The target was a bacterial DUF3145 domain-containing protein, or possibly one domain of it: MATCGVLYIHSATPAVVPHVEWATAGVIGMSVHFDWQGQPAAPGHLRAEVAWSGPAGTAGRLASTLRGWPIRFEVTEDPSPGADGERYAFTPSLGLYHALTSANGDLVVPENRLRMLLATGGDISAALDLLLGGPWDAELEAFRHAGEGAPVRWLHRVG

The starting binder was a 120-residue nanobody: QVQLQESGGGLVQPGGSLRLSCAASGSISSINAMGWYRQTPGNQRELVATISSFGSTNYADSLKGRFTISRENAENTVYLQMNSLKPEDTAIYYCKYTKRIRRADFEDYWGQGTQVTVSS

Co-folded model of the target and the binder:
Amino acid sequence: MATCGVLYIHSATPAVVPHVEWATAGVIGMSVHFDWQGQPAAPGHLRAEVAWSGPAGTAGRLASTLRGWPIRFEVTEDPSPGADGERYAFTPSLGLYHALTSANGDLVVPENRLRMLLATGGDISAALDLLLGGPWDAELEAFRHAGEGAPVRWLHRVG
Amino acid sequence: QVQLQESGGGLVQPGGSLRLSCAASGSISSINAMGWYRQTPGNQRELVATISSFGSTNYADSLKGRFTISRENAENTVYLQMNSLKPEDTAIYYCKYTKRIRRADFEDYWGQGTQVTVSS
């Protein structure tokens, strides 16, 4: 089944860039154009966003091959017939995060995971934060920005 | 459309403390993370701290232990407690909010900045 998504490379050193490009092309089955930009949150690192298309399960394959490199990335996959949407996030310190997503892009938490949280009786807020990818969001926030090629001034200047 | 209102900056002596706050308003239905950044003249903005919607935090290594980020979800407000302030902490402090939109894309919103000056 065909679907699409976006690969966000939030930080990669110039030495790693060719490996990222090769690994991505290997998964997609064709060369992919990366428009590498400087990453202000990590001086000397580069960032890029790349749209992709392919069969369902492509985001998981991208995440699996890219997690071998000391980079920060996220990859999304749209829902398709017979497959939920997916989101992966990776940082060297936290490792890989995975969740299913709805058609609106919201994270989906299976009922039984919630029942387990309630039965355990621990710090429910901390457990929900983990299920929802909070630690990854906290680490990746500084690396995220609105849109590819954003100008030196950020899109949302306030007076 | 999201609006950010920063407050709490000012002049303080070395060793002193300040608490910055940033209130988010407007179309704020999907806040993933909020954070504080700072900038000195001639330099790029640098990370100070970020916090997720349920309280996971991340700090710049050099500031860990002196600064504490927290948030009040009912009021969509994030705070930065700055202790043991040093002259090198003098900067404009900016609040940032990232909104997750459809297909897990991101929109960034920045506050106007609040000046913190640490000087004798």

The site centred on a helical, acid-rich stretch of the target from Ser125 to His145, bordered by strands and loops. The nanobody's CDR2 lay near target Asp129, its framework covered Ala142, and its CDR3 reached past Glu141 towards the strands. Numbering here runs sequentially along each chain, without an antibody scheme.

Every structure and binding verdict that follows came from computation, not experiment. Each mutant was built on, and compared with, the best design so far, the incumbent.

## Position 58

We began with p.Asn58Ser in CDR2, where the asparagine rested against target Ala138 and Glu139. The mutant was inferior by the score. Serine kept both neighbours, and in a shifted pose binder Tyr37 even gained a hydrogen bond to target Glu141. The contacts left the loss unexplained, though the shorter side chain may have fitted less snugly.

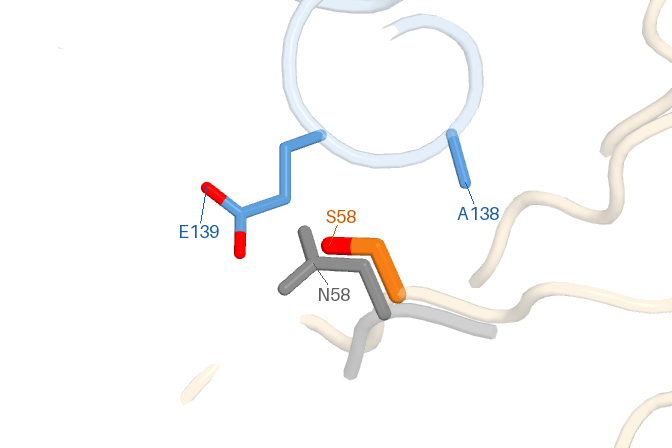
The p.Asn58Ser site beside target Ala138 and Glu139, with the old side chain gray, the new one orange and target residues blue. The close-ups each come from a single predicted structure, whose polar contacts are dashed; some don't hold up in repeat predictions, and the text doesn't count them.

## Positions 54 and 100

Next came p.Phe54Ile/p.Arg100Met. In CDR2, Phe54 lay on target Asp129 and Leu132; in CDR3, Arg100 formed a salt bridge with target Asp137, close to the positive Arg87 and Arg144. This pair was predicted to bind worse. Isoleucine kept the ring's partners and added Gly134, but methionine only touched Arg87, and binder Ser52 lost its hydrogen bond to Asp129. Those polar losses may have outweighed any relief from repulsion.

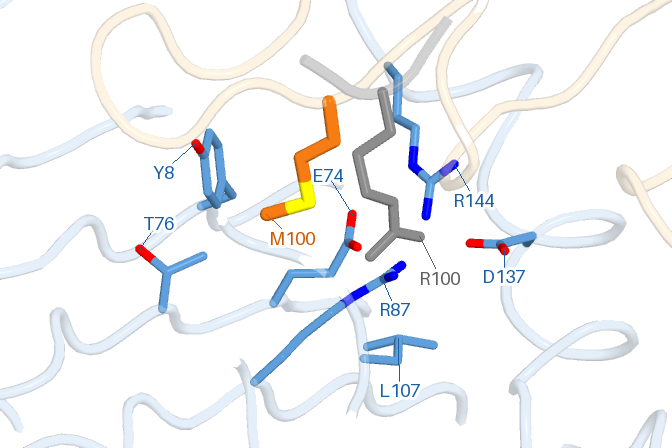
The p.Arg100Met site, with target Arg87, Asp137 and Arg144 among the residues drawn.

## Positions 58 and 109

In p.Asn58Gln/p.Tyr109Glu, the residue over target Ala138 and Glu139 grew longer, while a CDR3 tyrosine with no steady target contact became an acid. The result was far inferior by the score, and no reliable complex emerged. Extra negative charge might suit this acidic surface poorly, but either substitution could have been responsible.

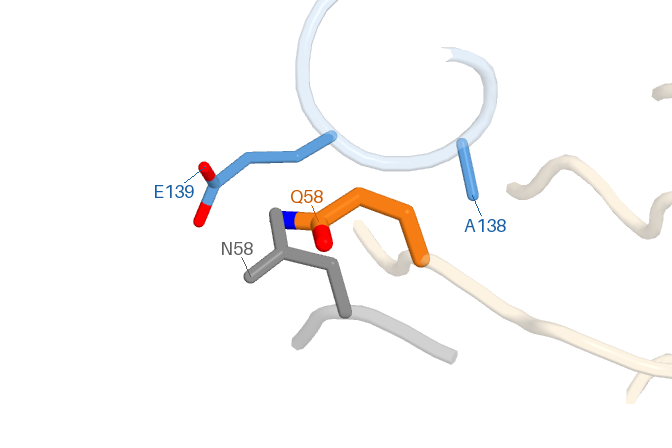
A view of p.Asn58Gln with target Ala138 and Glu139.

## Positions 54 and 106

The mutant p.Phe54Tyr/p.Phe106Leu altered two rings, one against target Asp129 and Leu132, the other, in CDR3, against target Glu74 and Arg144. Predicted binding was far worse, with no dependable placement of the nanobody. A flat ring can lie along an arginine in a way leucine cannot, although this pair alone could not locate the fault.

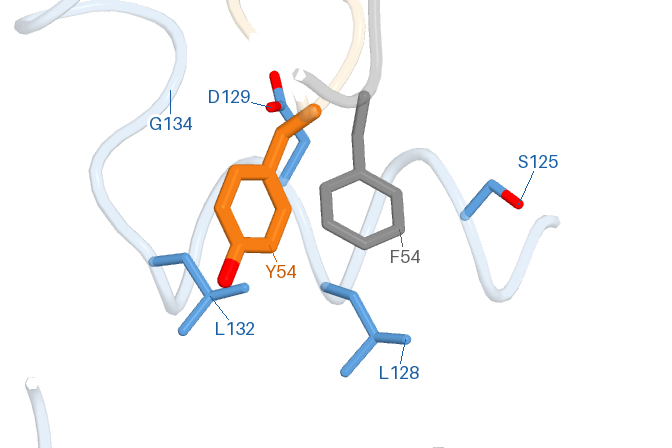
The p.Phe54Tyr variant laid onto the earlier pose, near target Asp129 and Leu132.

## Position 98

CDR3's Thr98 made a hydrogen bond to target Glu141, and p.Thr98Ser removed its methyl group. By the score, this was inferior. The bond survived, but the pose moved: binder Lys96 lost its bonds to the backbone of target Glu141 and Arg144, while binder Asp108 gained one to His145 and approached the like-charged Glu141. The cost may have lain in that rearrangement.

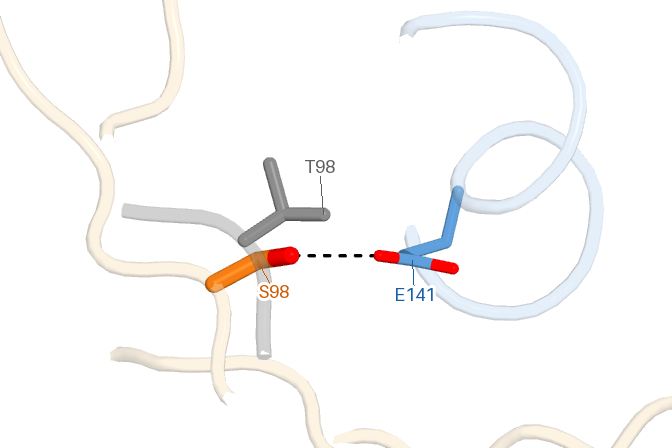
The p.Thr98Ser substitution facing target Glu141.

## Position 54

Now p.Phe54Tyr was tried alone, adding a hydroxyl to the ring on target Asp129 and Leu132. It came out about level by the score, so the incumbent stayed. Tyrosine kept both contacts. Its tolerance here suggested that the earlier collapse came from p.Phe106Leu, alone or in combination.

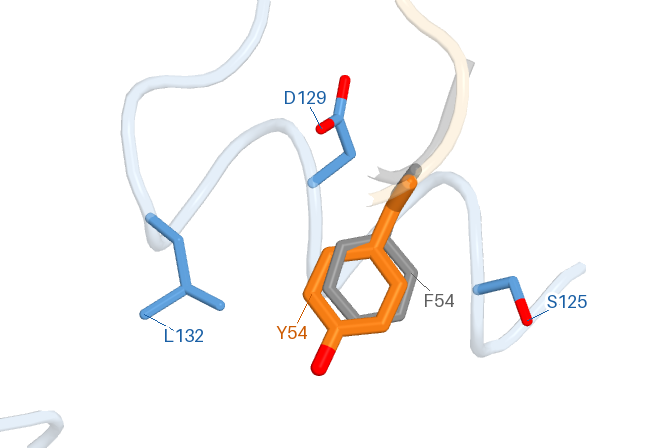
The p.Phe54Tyr site with target Ser125, Asp129 and Leu132.

## Positions 98 and 102

With p.Thr98Ser/p.Arg102Pro, the hydrogen-bond donor to target Glu141 changed alongside a CDR3 arginine that only grazed target Ala103 and Asn104. The mutant was predicted to bind worse. Serine kept the bond, proline brushed target Asn104 and Gly105, and binder Asp108 again neared Glu141. Since serine alone had been unfavourable, proline evidently offered no rescue.

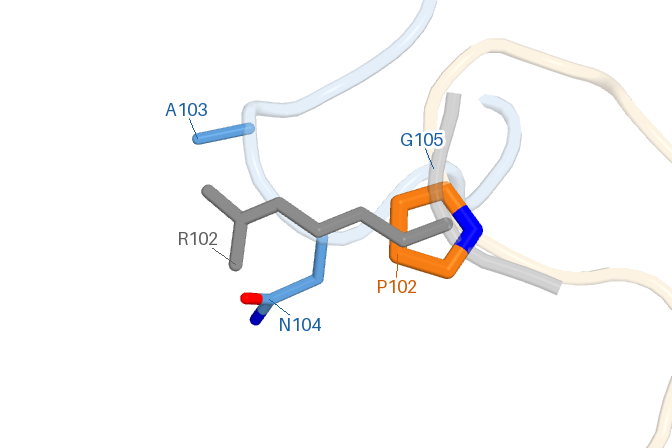
The p.Arg102Pro site beside target Ala103, Asn104 and Gly105.

## Position 33

In CDR1, p.Ala33Ile enlarged a small residue that sat against target Glu141. This mutant was superior by the score and became the incumbent. Isoleucine reached both Asp137 and Glu141, a helical turn apart. Binder Lys96 gave up its backbone bonds and now formed a salt bridge with Glu141, against which both it and Thr98 packed. The branched side chain probably filled spare room, since even acidic residues offer carbon to pack against.

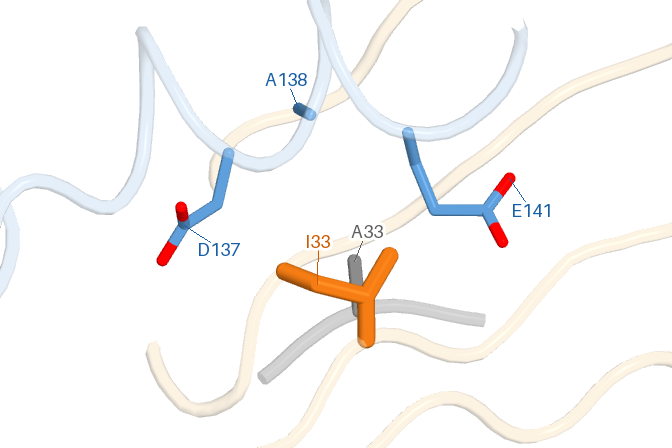
The p.Ala33Ile substitution with target Asp137, Ala138 and Glu141.

## Positions 96 and 106

On that background, p.Lys96Asn/p.Phe106Gln replaced the lysine paired with target Glu141 and the ring lying on target Arg144. It proved inferior by the score. Asparagine found a hydrogen bond to target His145, while glutamine scarcely reached Glu141 and Arg144. One neutral bond was probably poor payment for a salt bridge and aromatic packing, though the two losses could not be separated.

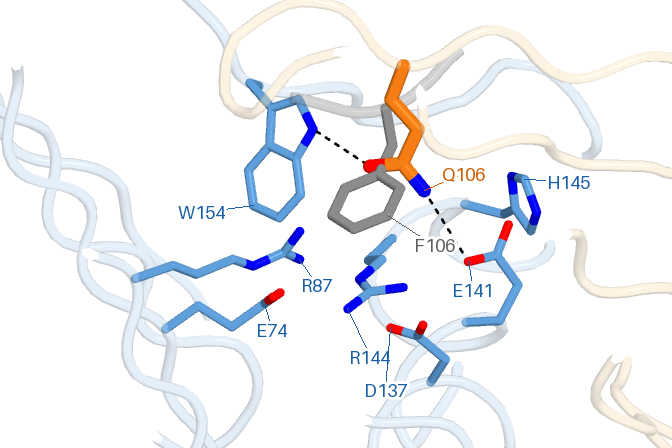
The p.Phe106Gln site, including target Glu141, Arg144 and His145.

## Positions 98 and 103

Two CDR3 side chains shrank in p.Thr98Ala/p.Arg103Gly. Thr98 bonded to and packed against target Glu141; Arg103, initially paired with target Asp78, by now only skimmed Thr76, Asp78 and Arg157. The pair was predicted to bind better and took over as incumbent, retaining Ile33.

Alanine made little contact with Glu141, but Gly103 formed a backbone-to-backbone hydrogen bond with target Gly105, on which binder Arg102 now packed. Glycine's flexibility may have let the loop settle there, although neither substitution was tested alone.

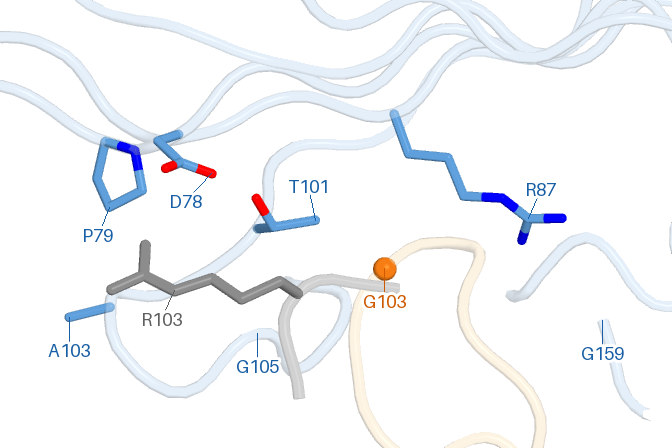
The p.Arg103Gly site, with target Asp78, Arg87 and Gly105 among its surroundings.

## Positions 52 and 105

Then came p.Ser52Thr/p.Asp105Thr. In CDR2, Ser52 bonded to target Asp129 and sat against Gly134; in CDR3, Asp105 bonded to target Tyr8. The score placed this mutant as far inferior. Thr52 kept serine's contacts and added Ala138, whereas Thr105 exchanged the Tyr8 bond for packing on target Trp154. That lost bond, or crowding by the new methyl at 52, could have been the cause.

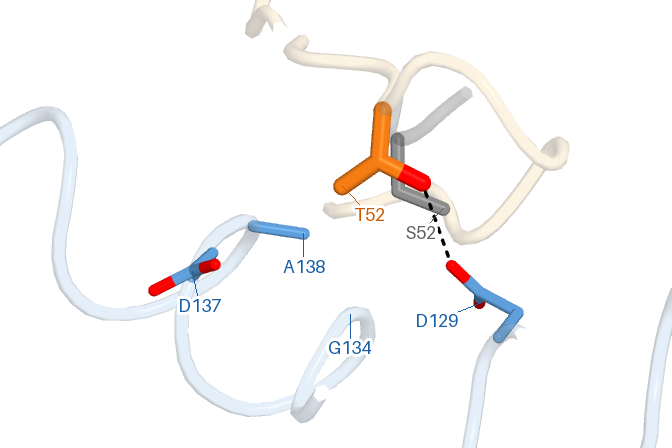
The p.Ser52Thr substitution near target Asp129, Gly134 and Ala138.

## Positions 56 and 58

In CDR2, p.Ser56His/p.Asn58Gly changed a serine that lay on target Pro135 and held Asp129 through two hydrogen bonds, one involving backbone, together with the asparagine over Ala138 and Glu139. The mutant was predicted to bind far worse. Histidine kept Pro135 and one bond, but the backbone bond vanished, and glycine made no steady contact. Both changes plausibly loosened the loop's hold on the helices.

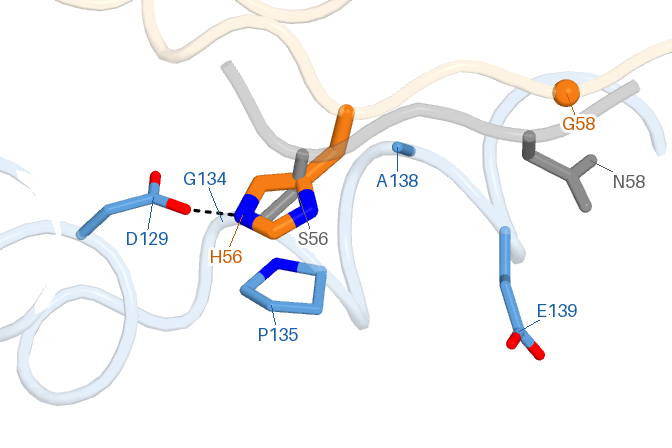
The p.Ser56His/p.Asn58Gly pair with target Asp129, Pro135, Ala138 and Glu139.

## Positions 52 and 102

The substitutions p.Ser52Arg/p.Arg102Tyr replaced the serine at target Asp129 and Gly134 and the arginine resting on target Gly105. This design was far inferior by the score and yielded no trustworthy pose. Arginine complements aspartate in charge, but it may have been too bulky for serine's place; tyrosine's share remained unknown.

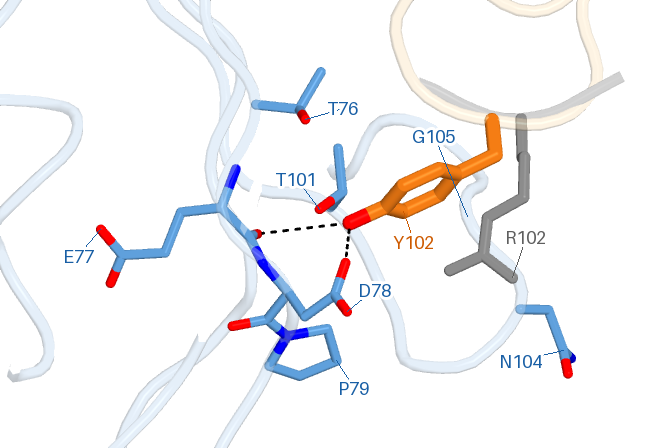
The p.Arg102Tyr site, including target Asp78, Asn104 and Gly105.

## Positions 33 and 108

With p.Ile33Pro/p.Asp108Glu, the changes fell on the isoleucine spanning target Asp137 and Glu141 and on a CDR3 aspartate near that same glutamate. Far worse binding was predicted. Proline just brushed Asp137, and Glu108 made only glancing contacts, including target Arg144 and His145. Binder residues 102 and 103 also let go of target Gly105. Losing the contacts gained in both earlier improvements probably accounted for the drop.

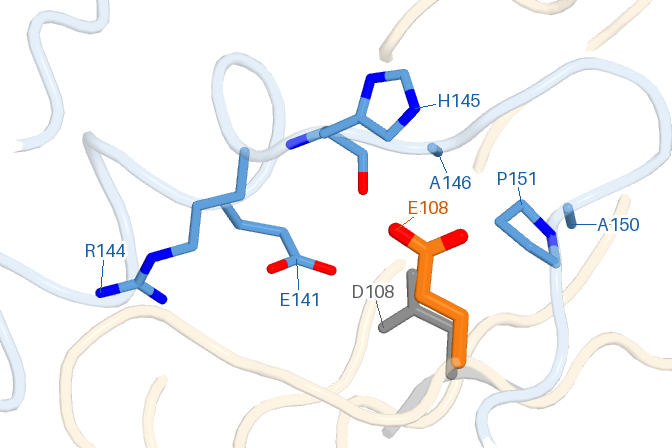
The p.Asp108Glu site with target Glu141, Arg144 and His145.

## Positions 54 and 98

In the incumbent, Phe54 covered target Ser125, Asp129 and Leu132, while Ala98 hardly met Glu141; p.Phe54Arg/p.Ala98Ser changed both. The mutant was far inferior by the score. Serine restored a hydrogen bond to Glu141, but arginine lost Leu132, binder Ser56 lost its backbone bond to Asp129, and Asn58 left Ala138. Leu132 probably favoured a hydrophobic partner, though serine at 98 had also fared poorly before.

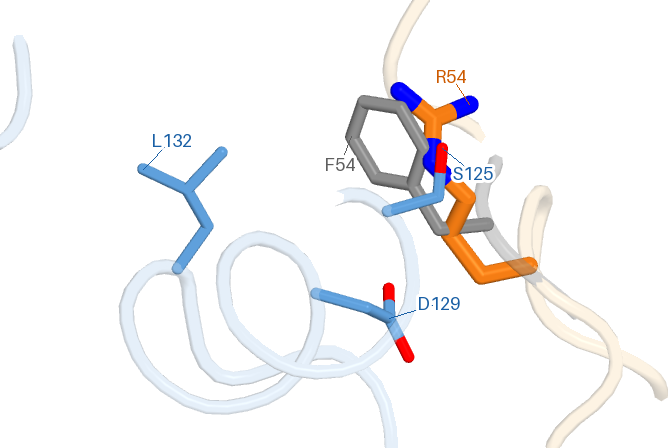
The p.Phe54Arg substitution beside target Ser125, Asp129 and Leu132.

## Position 100

The single substitution p.Arg100Val removed an arginine that now packed on target Leu107 and sat near the like-charged Arg87. It was predicted to bind far worse, and no credible complex was found. Relieving repulsion was apparently not enough. Arginine's reach or charge may have supported CDR3 in a way short, branched valine could not.

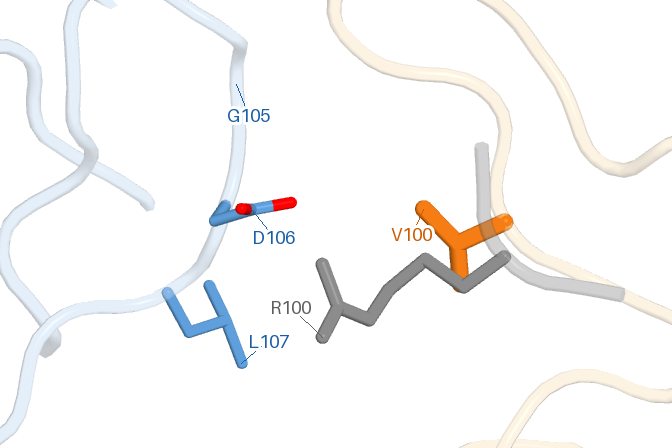
The p.Arg100Val variant laid onto the earlier pose, near target Gly105, Asp106 and Leu107.

## Position 50

CDR2's Thr50 bonded to the backbone of target Ala138 and packed against Glu141, and p.Thr50Phe put a ring in its place. By the score, the result was far inferior. Phenylalanine still touched Glu141, but the hydrogen bond disappeared and the pose moved. A small hydroxyl-bearing residue seemed better suited to lying so close to the helix.

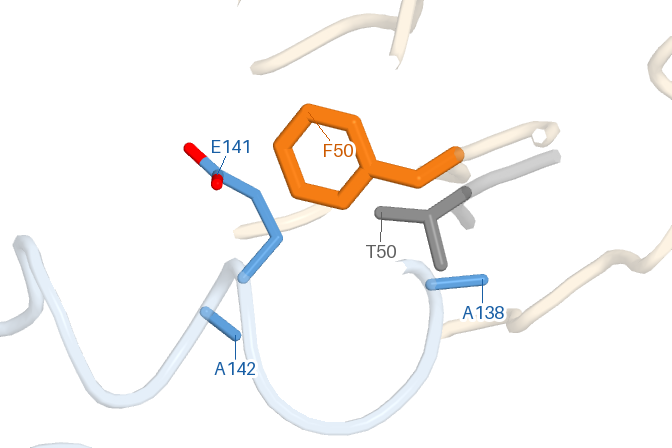
The p.Thr50Phe site with target Ala138, Glu141 and Ala142.

## Positions 33 and 98

In p.Ile33Asn/p.Ala98Arg, the isoleucine on target Asp137 and Glu141 became polar, and the alanine at the edge of Glu141 became long and positive. The mutant was predicted to bind far worse and had no well-defined pose. Lost hydrophobic packing, crowding around Glu141, or both may have been responsible.

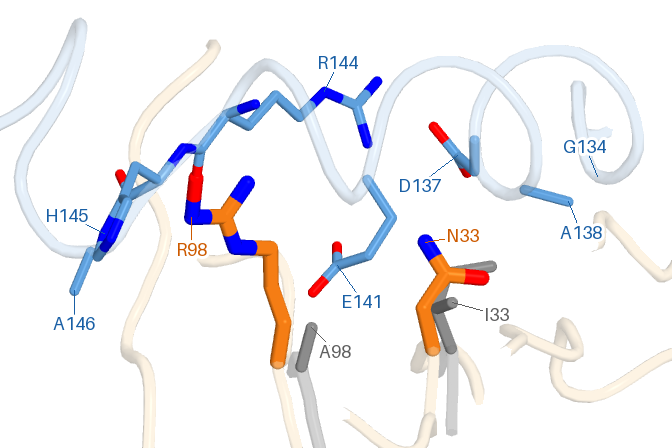
The p.Ile33Asn/p.Ala98Arg pair, with target Asp137, Glu141 and Arg144 among the residues drawn.

## The resulting design

The best design carried p.Ala33Ile/p.Thr98Ala/p.Arg103Gly. It was far superior to the start by the score, and its interface was modelled with confidence.

Its sequence was: QVQLQESGGGLVQPGGSLRLSCAASGSISSINIMGWYRQTPGNQRELVATISSFGSTNYADSLKGRFTISRENAENTVYLQMNSLKPEDTAIYYCKYAKRIRGADFEDYWGQGTQVTVSS

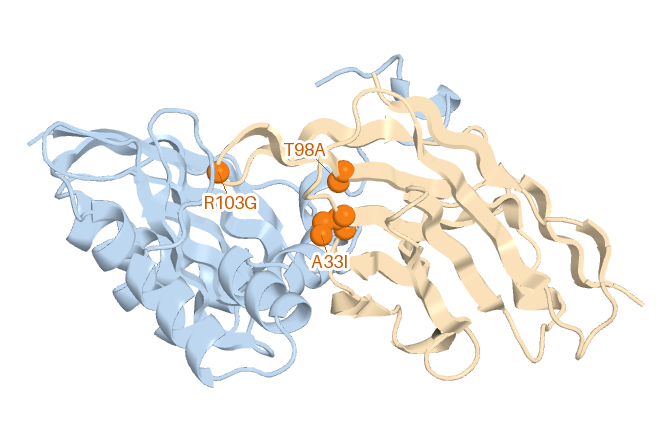
The whole final complex, with the target pale blue, the binder pale orange and side chains differing from the start as orange spheres.

So what did this target want? Along its helices, the predictions favoured a branched hydrophobic residue at binder position 33 across Asp137 and Glu141, with Lys96 supplying the opposite charge. In CDR2, they favoured small hydroxyl residues, Thr50 for the target's Ala138 backbone and Ser52 and Ser56 for its Asp129, along with an aromatic ring at 54 against Leu132 and asparagine at 58. Framework Tyr37 and Leu47 covered target Ala142 but were never varied.

In CDR3, the predictions favoured keeping Arg100, Asp105 for target Tyr8 and Phe106 for target Arg144, and combining Ala98 with Gly103, whose backbone met target Gly105. Several of these preferences rested only on paired substitutions.

The predictions argued against bulk at 50, 52 or 56, serine at 98, shortening Arg100, and trading the packing at 33, 54 or 106 for polar side chains. Even on this acidic surface, no mutant that introduced an arginine was predicted to bind better; close fit appeared to matter more than added charge.